Mutations in a minibinder designed against a helix-turn-helix protein

The starting design is a 93-residue minibinder with no well-defined modelled position on its target, a helix-turn-helix domain-containing protein from Pseudomonadota. All structures and binding effects described here are computed and have yet to be checked by experiment.

Target sequence: MSVTHLNQVELAARWKISPRTLERWRWTGEGPAFIKIGGRVVYRLEDVEAYEANRHCSSTSDKPAVKLA

Starting binder sequence: SNDVVVDLKITPTVGKDTIRLDFLFNASFKGRTLTIRETVTASKSSFEEFKRKIQALMLSVIDQIYDKFGDNINLDIDQDKVLNALNEIEKQL

Co-folded model of the target and the binder:
Amino acid sequence: MSVTHLNQVELAARWKISPRTLERWRWTGEGPAFIKIGGRVVYRLEDVEAYEANRHCSSTSDKPAVKLA
Amino acid sequence: SNDVVVDLKITPTVGKDTIRLDFLFNASFKGRTLTIRETVTASKSSFEEFKRKIQALMLSVIDQIYDKFGDNINLDIDQDKVLNALNEIEKQL
């Protein structure tokens, strides 16, 4: 059975970062898109993967793509 | 579950020359509680500064809640309630 959504703790574990970082990112506008369901925040796996793909770098001087709306 | 329950009350005030949001956060987790009361003010002519102060406050509140309850929690502070309060003040400028 495939998992299509991650909660904050699960995503934090995937990326080896603190759940606090994800909370702060939601307030600063950083991080993947998220969904609010019943007062809970969840992340769709496809949005997580899109964020990962968009931040792939080949050197420390390389910067992720900046998308303008 | 590792869910923190946050009850957030926001009171906007538009005065003659100033704008203000009063925040009350009541956070609870596994029988433990944390209450945070904060006020943010700015000049009516400084709405962008007001928004920056609100963001700084929210980051501080997030840190305080995580400091209190530990990093292994699910926290979601009602961002829409904060944005709605800001919009209500902006309409009166």

Each trial mutates the parent, the best design so far, and is compared with it.

Trial 1, Met58Arg, is predicted to impair binding. A hydrophobic side chain in the binder's first helix becomes long and positively charged. Neither version docks convincingly, so no particular contact can be blamed, and the starting design remains the parent.

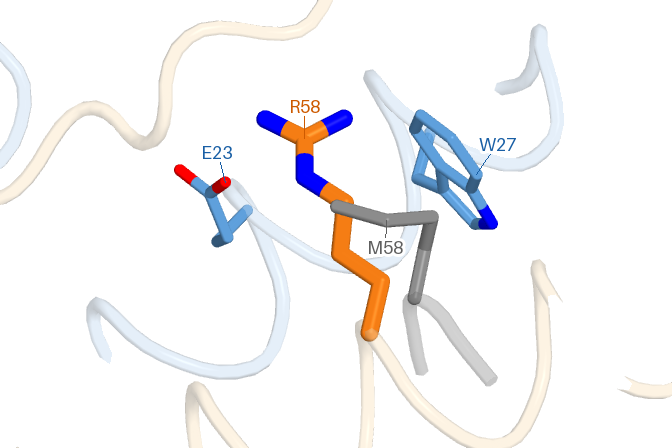
Met58Arg near target Glu23 and Trp27, with the old side chain in gray, the new one in orange and target residues in blue. Dashes in these pictures mark polar contacts in a single prediction; the description keeps to bonds found in a majority of the models.

In trial 2, Tyr66Ile comes out behind in the prediction. The mutation trades an aromatic ring and its hydroxyl for a smaller, branched side chain in the same helix. Placement on the target stays uncertain, leaving the loss unexplained, and Tyr66 is kept.

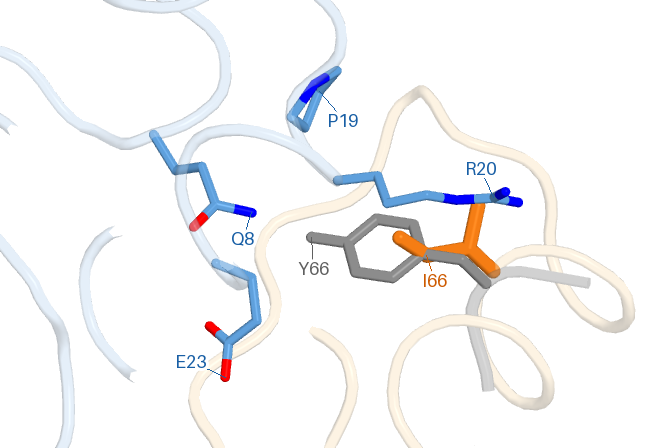
Tyr66Ile with target Gln8, Pro19, Arg20 and Glu23.

Gln55Glu, in trial 3, is predicted to be tolerated. It adds a negative charge to the first helix with little change of shape, but yields no defined interface and is not adopted.

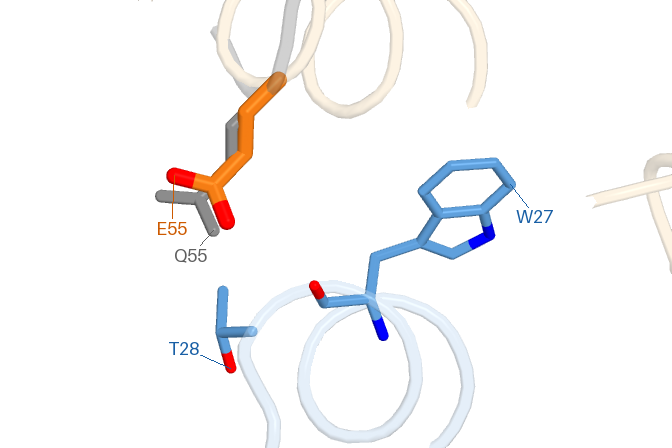
Gln55Glu with target Trp27 and Thr28.

Trial 4, Gln55Tyr, leaves predicted affinity about the same. An aromatic ring here does no more than the acid did to settle the binder on the target, and the parent stands.

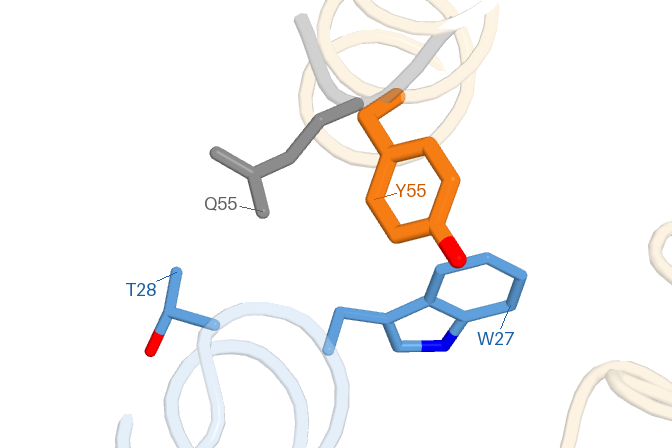
Gln55Tyr with target Trp27 and Thr28.

In trial 5, Asp76Ala+Gln79Lys is predicted to be advantageous, and the binder now takes up a defined position. Ala76, in a binder loop, rests against Val41 on a target strand. Lys79, in the binder's second helix, lies against target Trp27 and hydrogen bonds to the backbone of target Arg26 and Trp27. Lysine plausibly suits this spot because its hydrocarbon stem can cover an aromatic ring while its amine reaches backbone carbonyls. This trial cannot separate the two mutations, and both pass into the new parent.

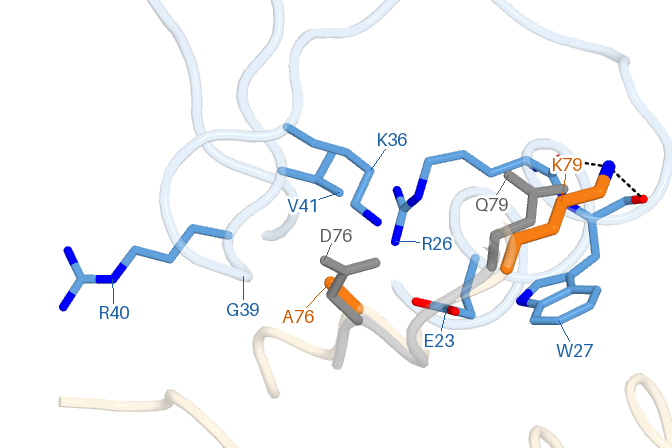
Asp76Ala+Gln79Lys with target Glu23, Arg26, Trp27, Lys36, Arg40 and Val41.

Trial 6, Tyr66Leu, ranks worse. In the parent, binder Tyr66 hydrogen bonds to target Gln8 and packs against target Pro19, Arg20 and Glu23. With leucine, the model no longer places the binder reliably. Leucine, like isoleucine, lacks both the flat ring and the hydroxyl, which suggests that hydrophobicity alone is insufficient here. Tyrosine stays.

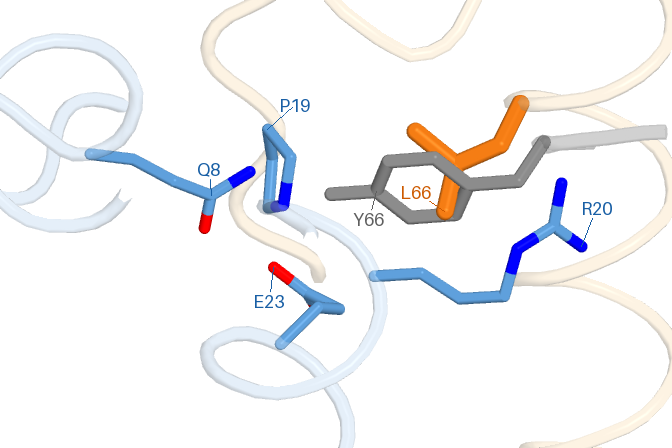
Tyr66Leu with target Gln8, Pro19, Arg20 and Glu23.

Trial 7 applies Gln55Tyr to the current parent, and predicted affinity is essentially unchanged. Binder Gln55 only grazes target Trp27 and Thr28, and the tyrosine makes just a glancing contact with Trp27. Binder Lys79 loses its hydrogen bond to the target Arg26 backbone at no evident cost. Position 55 appears peripheral, and the mutation is set aside.

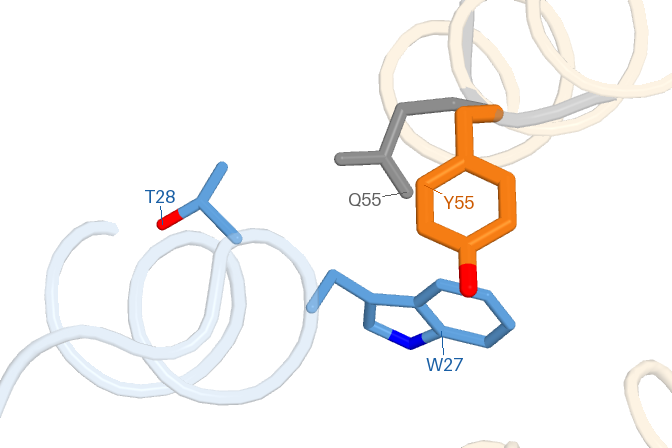
Gln55Tyr with target Trp27 and Thr28.

Asp67Trp, in trial 8, is predicted to be damaging. Asp67, in the binder's first helix, forms a salt bridge with target Arg20, whereas the tryptophan variant has no dependable docking. Losing the charge pair, adding a bulky ring or both could be responsible. The aspartate is retained.

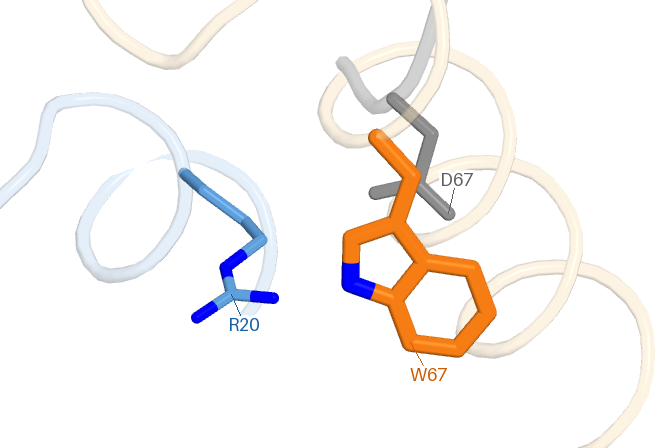
Asp67Trp with target Arg20.

In trial 9, Asn74Val is predicted to be tolerated. The binder's loop residue Asn74 lies against target Val9 and hydrogen bonds to its backbone, while valine only brushes target Gln8 and Val9. The backbone hydrogen bond from binder Ile73 to target Gln8 also disappears. These contacts seem dispensable in this parent, but nothing is gained and Asn74 stays.

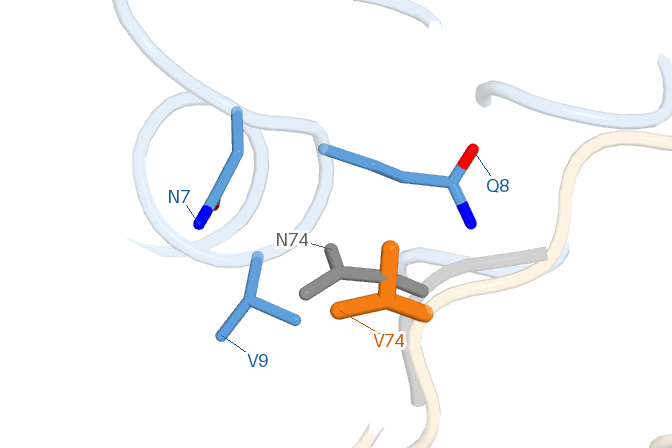
Asn74Val with target Asn7, Gln8 and Val9.

Predicted affinity is lower with Leu59Phe in trial 10. From the binder's first helix, Leu59 fits against target Arg24 and Thr28, and with phenylalanine the binding arrangement becomes uncertain. Both side chains are hydrophobic, so the likely difficulty is fitting a larger, rigid ring between the helices. The parent keeps its leucine.

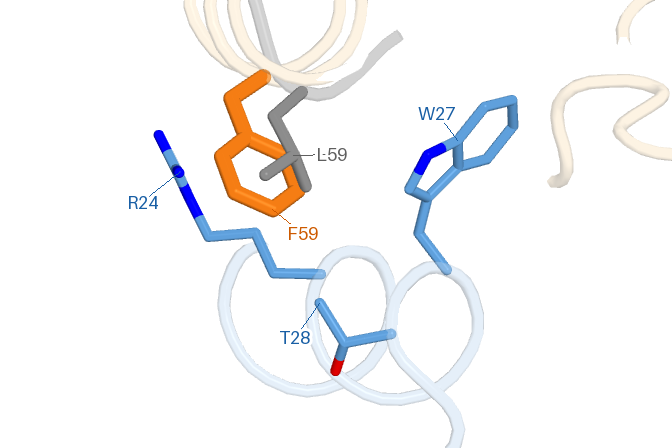
Leu59Phe with target Arg24, Trp27 and Thr28.

Trial 11, Ile77Met, ranks level with the parent. Either residue at this binder loop position packs against target Trp27 and hydrogen bonds through its backbone to target Glu23, so methionine appears to be an adequate substitute. The bond from binder Lys79 to the target Arg26 backbone is again lost without an evident penalty. Ile77 is kept.

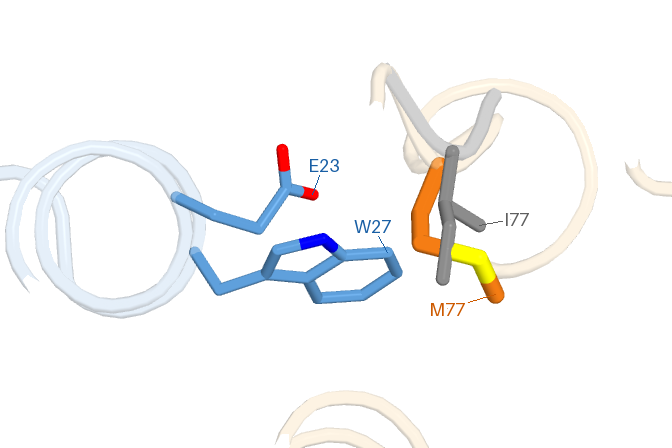
Ile77Met with target Glu23 and Trp27.

In trial 12, Leu75Met comes out ahead in the prediction. Leucine and methionine in this binder loop both lie against target Glu23 and make a backbone hydrogen bond to target Arg26, so the contacts do not explain the gain. The flexible, unbranched side chain may let the loop settle more easily. Met75 joins the parent.

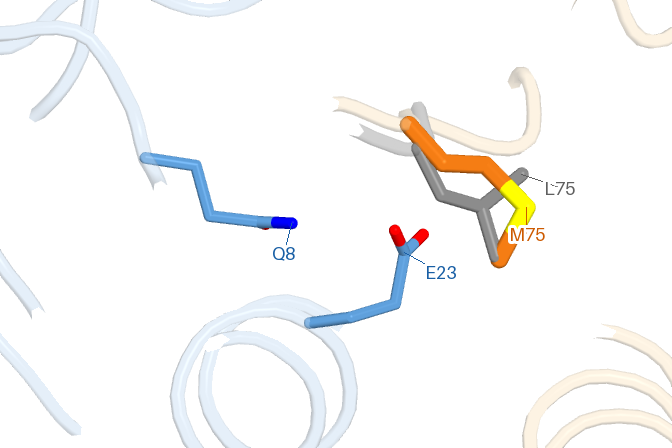
Leu75Met with target Gln8 and Glu23.

Trial 13, Asp63Leu+Ile77Ala, is predicted to impair binding severely. In the parent's first helix, Asp63 forms salt bridges with target Arg20 and Arg24 and a backbone hydrogen bond to Arg20. Binder Ile77 contributes its packing against target Trp27 and its backbone bond to target Glu23. The double mutant has no reliable placement. It removes an acid between two arginines and most of a hydrophobic side chain beside the tryptophan, and either loss could account for the result. Neither mutation is carried forward.

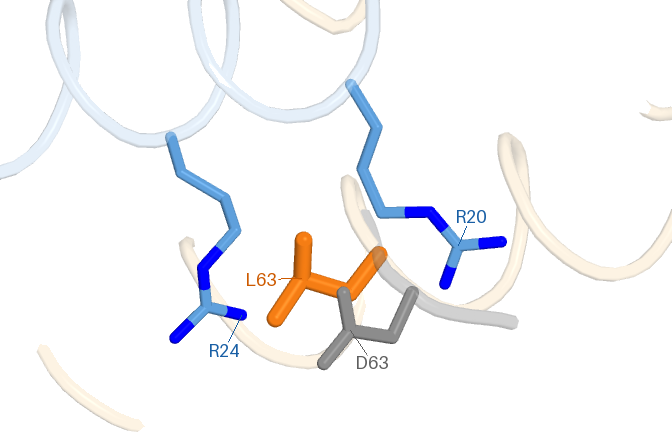
Asp63Leu with target Arg20 and Arg24, the variant laid onto the parent's pose.

With Thr33Pro, in trial 14, predicted affinity is higher. Position 33 lies in the binder's third strand and makes no persistent contact with the target as either residue. Elsewhere, binder Met75 stops packing against target Glu23. The contacts offer no reason for the improvement, though proline restricts the backbone and might act indirectly through the binder's fold. This variant becomes the parent.

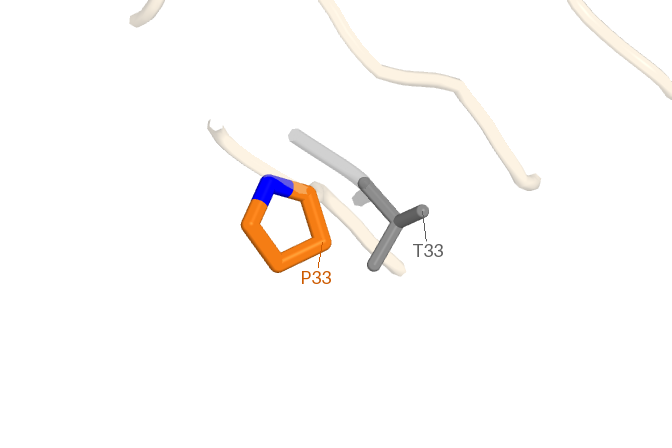
Thr33Pro, with no target residue close enough to be drawn.

Trial 15, the reversion Met75Leu, ranks worse. Leucine restores packing against target Glu23 and keeps the backbone hydrogen bond to target Arg26, so the added contact brings no net predicted benefit. Methionine is thus preferred both with and without binder Pro33, for reasons the contacts do not reveal, and it remains in place.

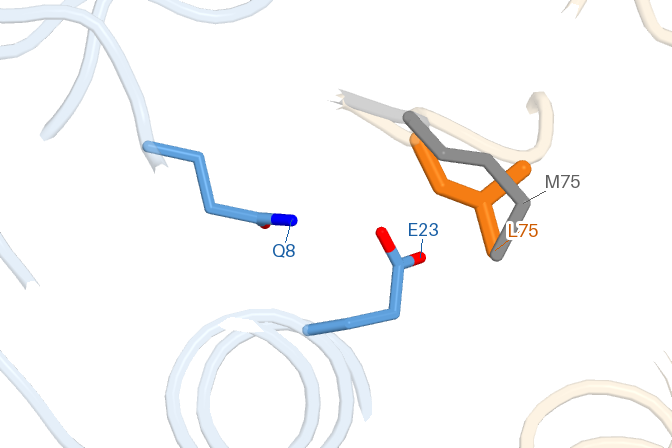
Met75Leu with target Gln8 and Glu23.

In trial 16, the reversion Ala76Asp is predicted to improve binding. Binder Ala76 touches only target Val41. Aspartate keeps that contact and adds salt bridges to target Arg26 and Lys36, which apparently outweigh its closeness to the like charge of target Glu23. The result suggests that Gln79Lys was the useful half of trial 5, although the intervening mutations prevent a direct comparison. Asp76 enters the parent.

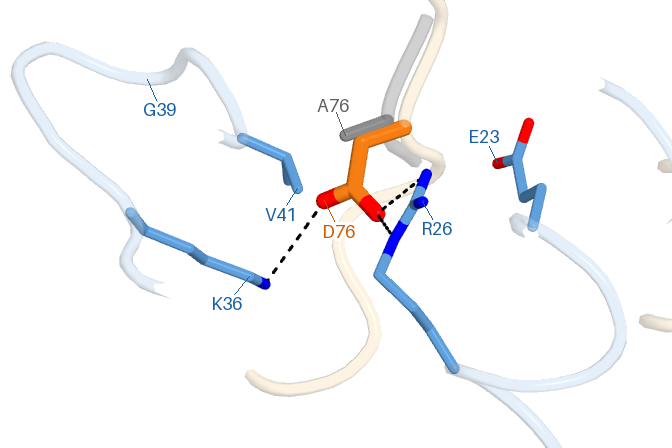
Ala76Asp with target Glu23, Arg26, Lys36 and Val41.

Tyr66Trp, in trial 17, comes out far behind in the prediction. Binder Tyr66 now hydrogen bonds to both Gln8 and Glu23 of the target and packs against Pro19, Arg20 and Glu23. Tryptophan keeps the Glu23 bond and the packing on Pro19 and Arg20, but loses the Gln8 bond and the packing on Glu23. The adjoining loop also suffers: binder Asp71 loses its hydrogen bond to target Ser18 and its packing on target Arg20, and binder Ile73 loses its backbone bond to target Gln8. Binder Met75 regains contact with target Glu23 without making up the difference. The larger ring probably displaces the loop, and tyrosine is retained.

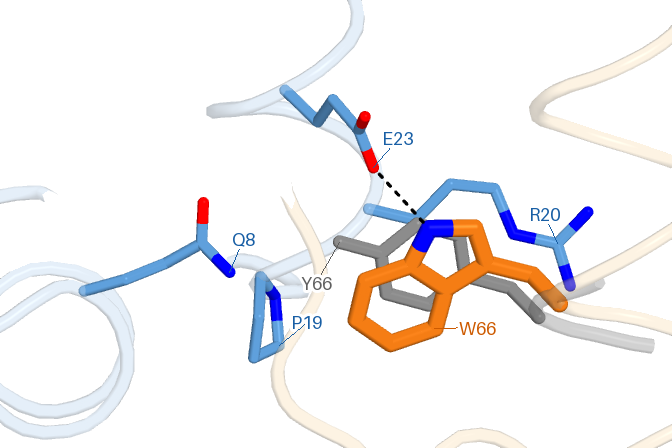
Tyr66Trp with target Gln8, Pro19, Arg20 and Glu23.

The best design overall is the one from trial 16, which differs from the start by Thr33Pro+Leu75Met+Gln79Lys. It ranks far better than the starting design, and its modelled interface is well defined.

Final binder sequence: SNDVVVDLKITPTVGKDTIRLDFLFNASFKGRPLTIRETVTASKSSFEEFKRKIQALMLSVIDQIYDKFGDNINMDIDKDKVLNALNEIEKQL

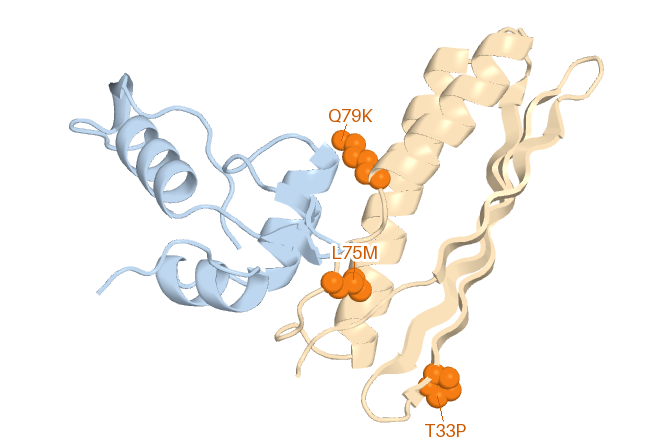
The final complex, with the target in pale blue, the binder in pale orange and side chains that differ from the start as orange spheres.

Against this target, the predictions favor a binder that combines acidic side chains with close hydrophobic packing, supplied mainly by the first helix, the following loop and the start of the second helix. Binder Asp63, Asp67 and Asp71 pair with target Arg20, and Asp63 also reaches Arg24. Binder Asp76 pairs with target Arg26 and Lys36, Asp80 with Lys36, and Asp3 with Arg40. Single mutations support the acids at positions 67 and 76, while Asp63 was changed only as part of a pair and the others are untested.

Target Trp27 is covered by binder Met58, Leu59, Ile62, Val82 and Lys79, the last also bonding to its backbone. The predictions favor medium-sized nonpolar side chains at positions 58 and 59, and lysine at 79. At binder position 66, tyrosine is preferred over all three alternatives tried, probably because it combines a ring of suitable size with a hydroxyl that reaches target Gln8 and Glu23. The binder loop adds backbone hydrogen bonds from positions 73, 75 and 77. Met75 and the distant Pro33 are favored without a clear explanation, while positions 55, 74 and 77 accept the single substitutions tried. The changes to avoid are arginine at 58, a larger ring at 59, aliphatic residues or tryptophan at 66, and hydrophobic replacements for the aspartates facing the target's basic residues.